# Reshaping a nanobody's loops against a Salvia dirigent protein

The starting design was a 119-residue nanobody modelled against a dirigent protein from Salvia, possibly a single domain of it.

Target sequence: MVLCNGSSLNKKATFRVYLQEILSGPNATLYEVARANITSVSPTNFGQFLVGDDFVTTTPDPNSMRLGRTQGFVAFSDLDELAIALTFTFIFTDGPYRGSSLTIAGRKLVLGKNQEIPIIGGTGGFRLAQGYTISNLVASTPISVTFMYDFFVV

Starting nanobody: EVQLVESGGGVVQPGGSLRLSCAASGSIKHIINMAWYRQAPGKQRELVALIWSTGNIDSADSVKGRFTISRVNAKDTVYLQMNSLRPEDTALYYCYMRRYSGIKFTDYWGQGTLVTVSS

A model of the two together, with the target as the first chain:
Amino acid sequence: MVLCNGSSLNKKATFRVYLQEILSGPNATLYEVARANITSVSPTNFGQFLVGDDFVTTTPDPNSMRLGRTQGFVAFSDLDELAIALTFTFIFTDGPYRGSSLTIAGRKLVLGKNQEIPIIGGTGGFRLAQGYTISNLVASTPISVTFMYDFFVV
Amino acid sequence: EVQLVESGGGVVQPGGSLRLSCAASGSIKHIINMAWYRQAPGKQRELVALIWSTGNIDSADSVKGRFTISRVNAKDTVYLQMNSLRPEDTALYYCYMRRYSGIKFTDYWGQGTLVTVSS
Repeated sequence: MVLCNGSSLNKKATFRVYLQEILSGPNATLYEVARANITSVSPTNFGQFLVGDDFVTTTPDPNSMRLGRTQGFVAFSDLDELAIALTFTFIFTDGPYRGSSLTIAGRKLVLGKNQEIPIIGGTGGFRLAQGYTISNLVASTPISVTFMYDFFVV
Repeated sequence: EVQLVESGGGVVQPGGSLRLSCAASGSIKHIINMAWYRQAPGKQRELVALIWSTGNIDSADSVKGRFTISRVNAKDTVYLQMNSLRPEDTALYYCYMRRYSGIKFTDYWGQGTLVTVSS
């Protein structure tokens, strides 16, 4: 019998972070690794597969305090809508959750409001984590986009 | 190629109002924001107001309370209602829209519509 009790397990938390994704230039954080034959003519980028290593900040400002990184992959997987299937791990290297990670996986309309993505697990202080996130596109620069992620960890 | 076409500019007295309109000549899918910029002679182009696809609005401090940006859902049309106009609002007003494909941006600019505020 394994008894799991304590703050490092079943940690509940509600917090907001900002994912900074650079789309072009020498410091781009998202790279295409595969595509389907129809991707080049698809208005929804259908079949495009990308790998990313984005950074995470405390505010929408890309120069605000860095909390960590978000690493994973996306595939444009909807023929009709601009939507991605994604798996991202948020790796916290600073701030109150330093040393822990949370992994989300699901579907998101890229431009959709309040997109819900399940938390499928975590490490460290978030071991056995469940819950969900809410994602919104909140800012852009000439070469980057910023997604706000609200975490509801249970 | 899709073009943005502004209308509604003109000459108006201080304290007056104008409504600018901008429409795309065709469909632009996946617009993340629409905006109005202005450029007075000898000055840099500046943001006046921006509306996000979520409905959130950003406006320059100099126009807050006087100008209102709006869009028609499902249409590539953006408006700028300009009230309580001042001589310093005199400028060429440009429509702007940004498309986000999920991996890159495409920016669309209009040719501009002139607003002159003078007695």

All structures and binding outcomes here were predicted, and none was checked by experiment. Numbering runs sequentially along each chain rather than following an antibody scheme.

The nanobody sat mainly on its CDR3 loop. Its R98 hydrogen-bonded to target S140 and the T141 backbone, and its S101 backbone to target N45. Binder Y100 lay against target L23, V110, L111 and V145, binder I103 against target Q48, L50 and F76, and binder F105 against target L23, S140 and P142 through V145. In CDR1, H30 touched target L82, and I32 met target L111 and L137. In CDR2, W52 covered target V138 and A139.

Each mutant was compared with the reference, meaning the best design up to that point. Substitutions always refer to the binder.

## 1. I32->L + I103->L

For I32->L + I103->L, predicted binding showed no clear movement. Binder L32 kept the isoleucine's partners, while L103 held target L50 and traded Q48 and F76 for L23 and L30. Binder S53 gained a hydrogen bond to the target L111 backbone, and F105 left target S140. These exchanges may have balanced out. The starting design remained the reference.

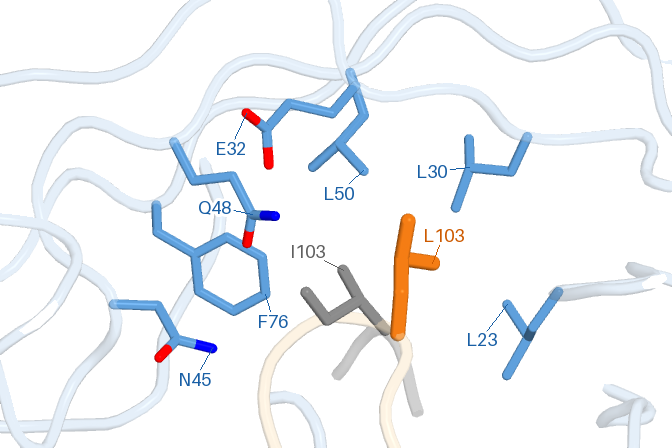
I103->L near target L23, L30, L50 and F76, with the old side chain gray, the new one orange and target residues blue. Dashes in these pictures mark polar contacts in a single prediction; the discussion ignores those that don't recur across predictions.

## 2. Y100->K + S101->L + G102->R

Introduced into the reference, Y100->K + S101->L + G102->R produced a large loss in predicted binding. The mutant could not be placed reliably, so its contacts were unknown. Binder Y100 had occupied a hydrophobic patch, and G102 had grazed similarly nonpolar residues. Positive charges plausibly suited neither spot, and the set was dropped.

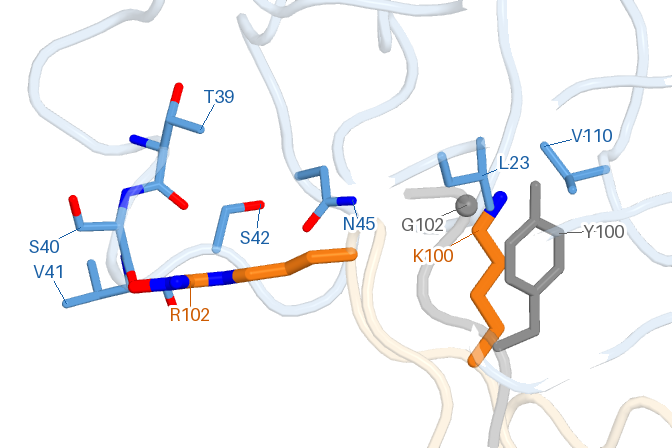
Y100->K and G102->R with target L23, V41, N45 and V110.

## 3. R98->L + F105->Y

R98->L + F105->Y probably left the nanobody binding less tightly, according to the prediction, and was discarded. No dependable pose emerged. Leucine cannot reproduce the arginine side chain's hydrogen bonding near target S140 and T141, and tyrosine adds a hydroxyl where F105 had met largely nonpolar partners. Either could have contributed.

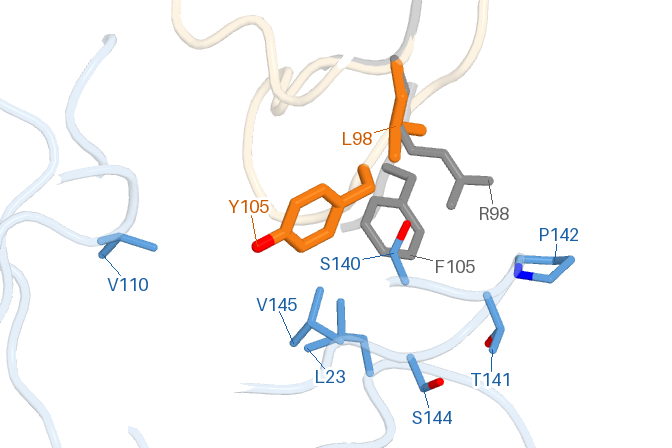
R98->L and F105->Y laid onto the reference pose, beside target L23, S140, T141 and P142.

## 4. H30->N + W52->F + I103->L

With H30->N + W52->F + I103->L, predicted binding moved sharply upward. Binder N30 retained target L82 and added a hydrogen bond to the P43 backbone, a natural role for a small amide. The smaller ring of binder F52 reached target L137 as well as V138 and A139, while binder L103 again met target L23, L30 and L50.

Further hydrogen bonds joined binder N33 to target S140, and binder S53 and T54 to the backbones of target L111 and L137, respectively. Binder R98 and F105 lost target S140, and Y100 lost target V145. A closer fit of CDR1 and CDR2 may explain the gain, although no substitution was tested alone. This mutant became the reference.

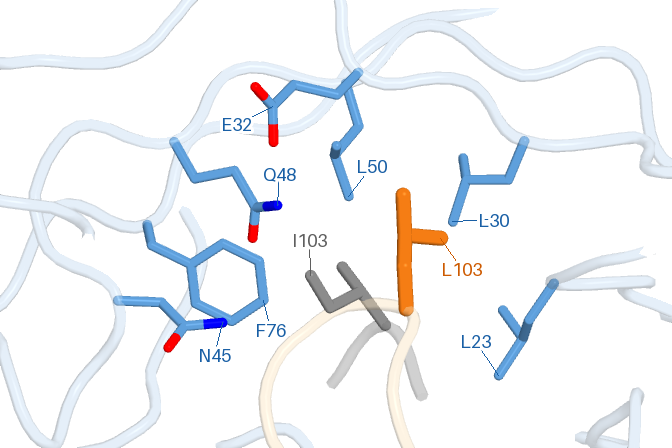
I103->L among target L23, L30, Q48, L50 and F76.

## 5. N33->D + L103->Y

Placed in the new reference, N33->D + L103->Y brought a loss in computed binding. Binder D33 only brushed target S140, where asparagine had made a hydrogen bond, and binder Y103 exchanged target L23 and L30 for Q48 and F76. Although binder R98 recovered target S140, binder N30, S53 and T54 all lost their bonds to the target backbone. The interface seemed to have slipped toward its starting arrangement, and neither substitution was kept.

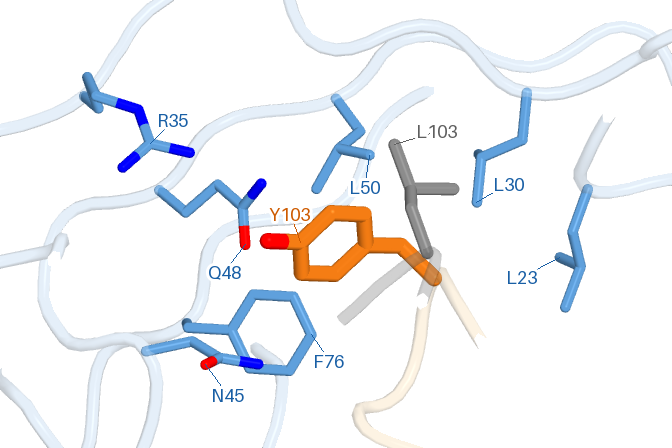
L103->Y with target L23, L30, Q48, L50 and F76.

## 6. N30->R + R98->S + Y100->L

N30->R + R98->S + Y100->L was predicted to leave the nanobody binding far less tightly, and was rejected. Its placement was uncertain. In the reference, N30 and R98 had bonded to the target backbone at P43 and T141, while Y100 had rested on target L82, V110 and L111. Changing the reach of all three side chains probably disturbed several anchors together.

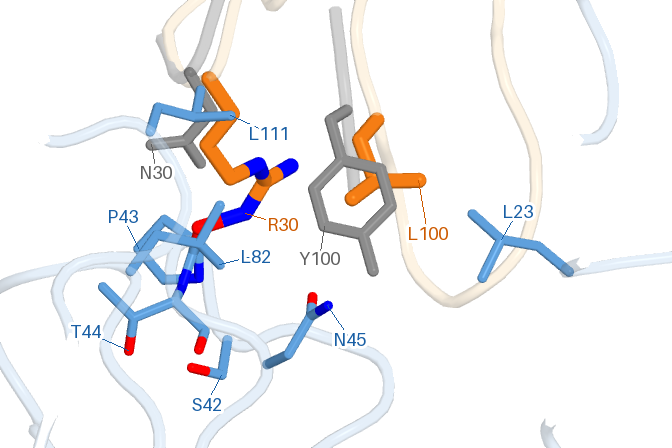
N30->R and Y100->L near target P43, L82 and L111.

## 7. K29->S + G102->P

For K29->S + G102->P, the direction of predicted binding was steeply downward. Binder K29 had only skimmed target P43 and D80, and serine made no lasting contact. Binder P102 pressed against target N45 and F76, which glycine had merely grazed. These contacts did not explain the loss. Proline may have restricted a backbone shape that CDR3 needed. The reference stood.

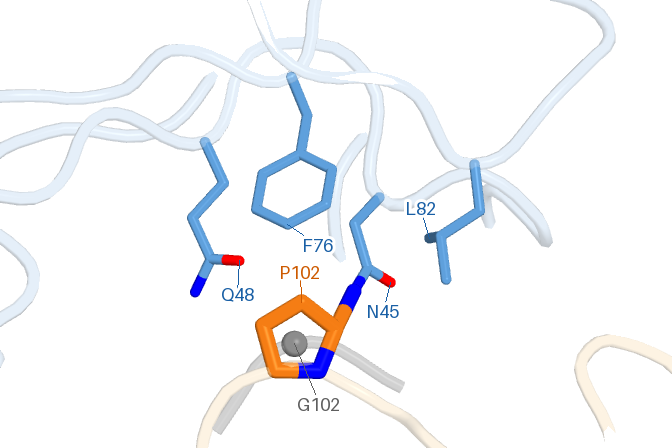
G102->P beside target N45, Q48, F76 and L82.

## 8. N56->S + L103->Y

Added to the reference, N56->S + L103->Y caused a large loss in modelled binding. Binder S56, like the asparagine, scarcely reached target L137 and V138. Binder Y103 kept target L50 but gave up L23 and L30, as in mutant 5, suggesting that tyrosine fitted this patch poorly. New contacts from binder T54 to target K113 and binder F105 to target S144 apparently did not compensate. Both substitutions were dropped.

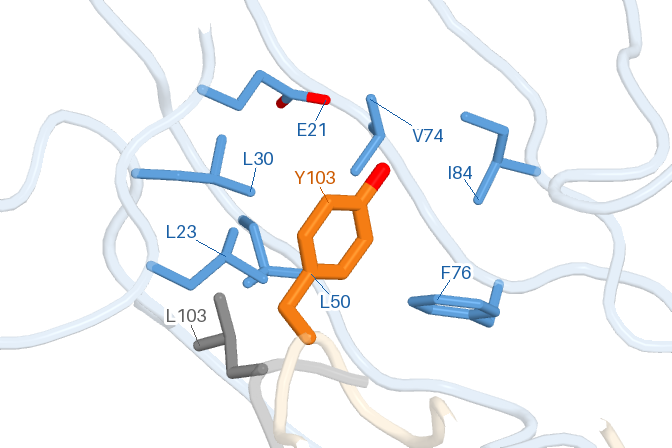
L103->Y amid target L23, L30, L50, V74 and F76.

## 9. N33->Q + S53->E

By the prediction, N33->Q + S53->E probably left binding much weaker, so the reference was retained. There was no trustworthy pose to inspect. Binder N33 and S53 had made hydrogen bonds to target S140 and the L111 backbone. Longer side chains may have overshot those partners, and glutamate would also put a charge beside a leucine.

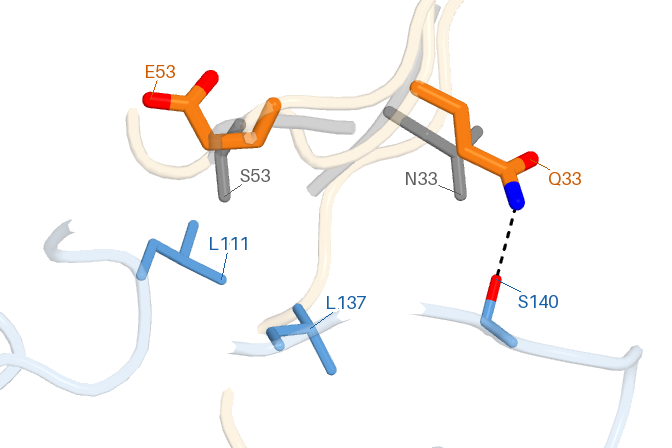
N33->Q and S53->E with target L111, L137 and S140.

## 10. N56->Y + F105->L

With N56->Y + F105->L, predicted binding went upward. Binder Y56 settled against target V138, which asparagine had hardly reached. Binder L105 preserved the phenylalanine's contacts with target L23, P142, I143 and V145, so that patch did not seem to require a ring. Binder T54 gained target K113, while binder R98 regained its bond to target S140 and leaned on T141. Broader packing plausibly helped, and the pair entered the reference together.

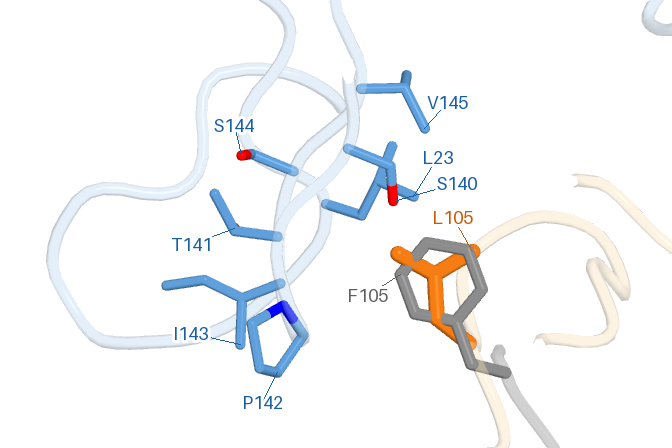
F105->L against target L23, P142, I143 and V145.

## 11. I32->L + G55->D

Introduced into that reference, I32->L + G55->D produced a gain in predicted binding. Binder L32 still touched target L111 and L137. Where glycine had lacked a stable partner, binder D55 formed a salt bridge with target K113. Binder L103 lost a contact with target Y31. The charge pair was the likelier source of the gain, since position 32 kept the same partners, but it was not tested separately. Both substitutions were carried forward.

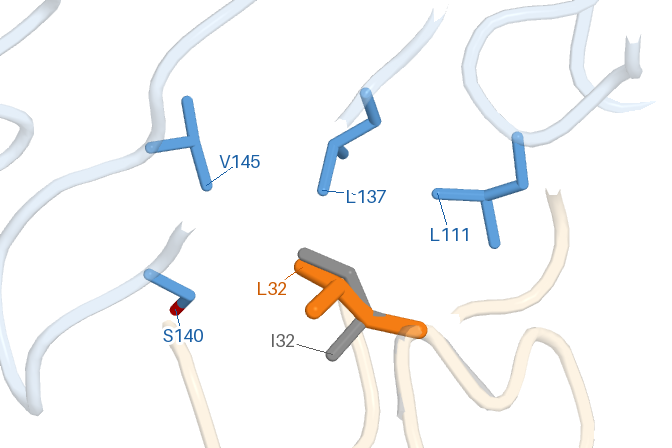
I32->L near target L111, L137, S140 and V145.

## 12. Y56->L + L103->F

Y56->L + L103->F was expected to leave the nanobody binding less tightly, and was not adopted. Binder Y56 had by now spread across target N136, V138 and M148, whereas leucine reached only V138. Binder T54 lost its packing against target N136 and L137, and the D55 salt bridge disappeared.

Meanwhile, binder F103 left target E32 but added V74, F76 and I84, and binder S101 and G102 gained hydrogen bonds to target N45. The losses around CDR2 apparently outweighed these additions, a reminder to judge the whole interface.

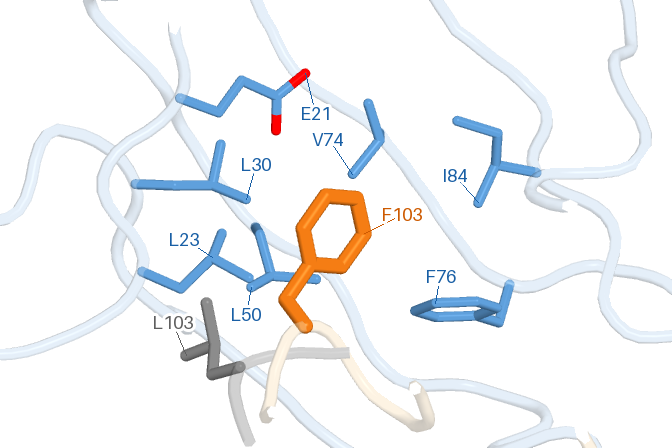
L103->F among target L23, L30, L50, V74, F76 and I84.

## 13. L32->H + S53->H

For L32->H + S53->H, computed binding fell steeply. The mutant had no reliable placement. Binder L32 and S53 had both nestled against target L111, with the serine also bonding to its backbone. Two polar rings may have been too bulky there, and the reference was unchanged.

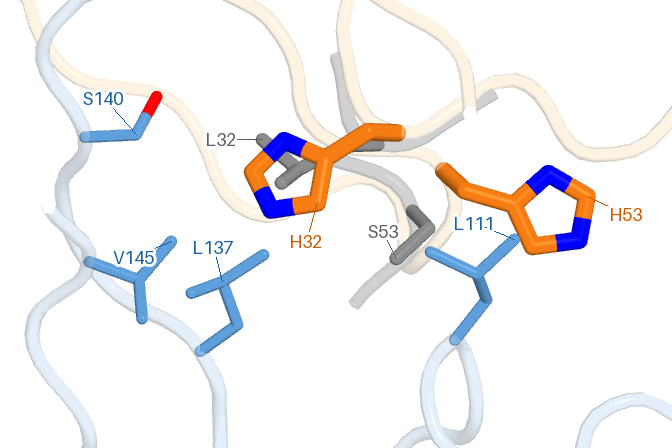
L32->H and S53->H beside target L111 and L137.

## 14. L32->P + Y56->H

Built into the reference, L32->P + Y56->H gave a large loss in predicted binding and was set aside. Without a credible pose, the cause could only be inferred. Proline may have bent CDR1 away from target L111 and L137, while histidine offered less nonpolar surface than tyrosine to target V138 and M148.

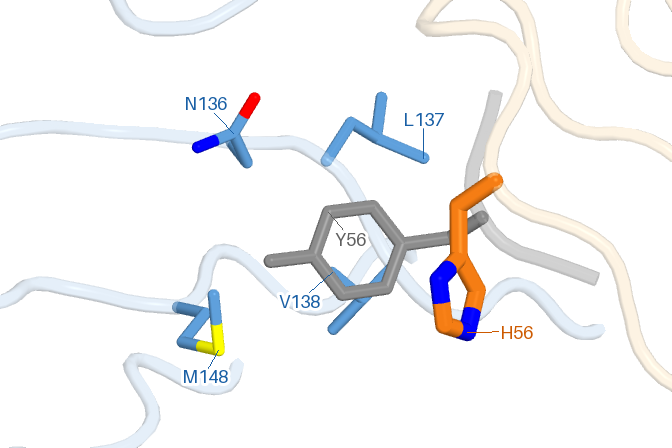
Y56->H laid onto the reference pose, with target N136, L137, V138 and M148.

## 15. S53->D + L105->S

S53->D + L105->S probably left the nanobody binding far less tightly, as modelled, and was discarded. Its contacts could not be established. Aspartate normally cannot donate a side-chain hydrogen bond as serine can, which may have broken the link to target L111. A serine at binder position 105 would also cover little of target L23, P142, I143 and V145.

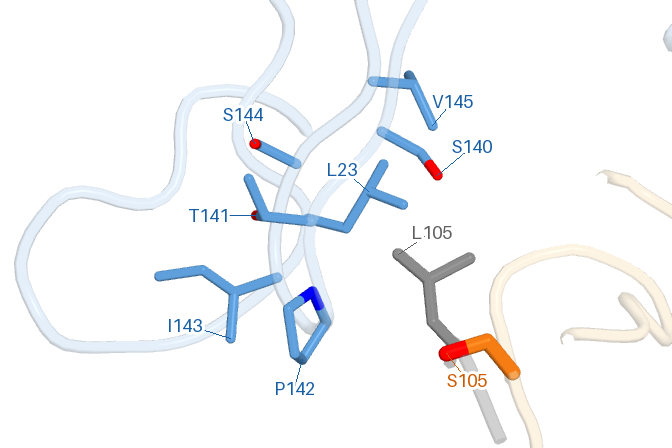
L105->S near target L23, P142, I143 and V145.

## The resulting design

Mutant 11 was the best overall, with a confidently modelled interface and much better predicted binding than the start. It carried H30->N + I32->L + W52->F + G55->D + N56->Y + I103->L + F105->L.

Final sequence: EVQLVESGGGVVQPGGSLRLSCAASGSIKNILNMAWYRQAPGKQRELVALIFSTDYIDSADSVKGRFTISRVNAKDTVYLQMNSLRPEDTALYYCYMRRYSGLKLTDYWGQGTLVTVSS

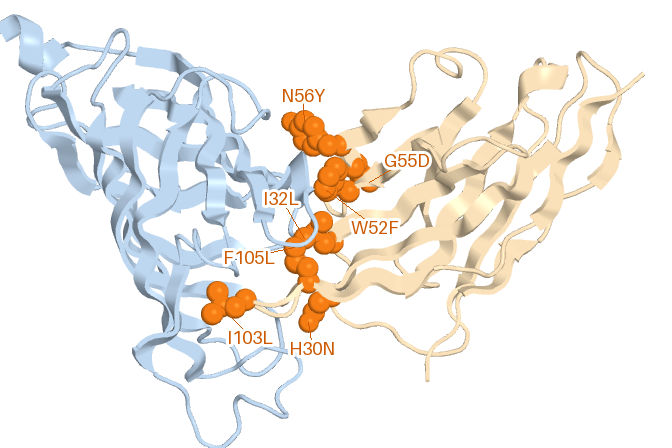
The whole final complex, with the target pale blue, the binder pale orange and the substituted side chains as orange spheres.

## What this target wants from a binder

The predictions favored fitted hydrophobic side chains surrounded by specific polar links. Because substitutions came in groups, the preferences at single positions remain inferences.

In CDR3, the favored arrangement had tyrosine at 100 against target F76, L82, V110 and L111, leucine at 103 against target L23, L30 and L50, and leucine at 105 against target L23, P142, I143 and V145. Elsewhere it used an aliphatic residue at binder 32 for target L111 and L137, and aromatic rings at binder 52 and 56 around target V138.

The favored polar links ran from short binder side chains at N30, S53 and T54 to the target backbone, from binder R98 to target S140 and T141, and from an acidic residue at binder 55 to target K113.

The predictions argued against combinations that put a ring at binder 103, a larger or charged residue at 53, or histidine or proline at 32. They also disfavored those that replaced binder N33, R98, Y100 or G102, shrank the tyrosine at 56, or put a small polar side chain at 105.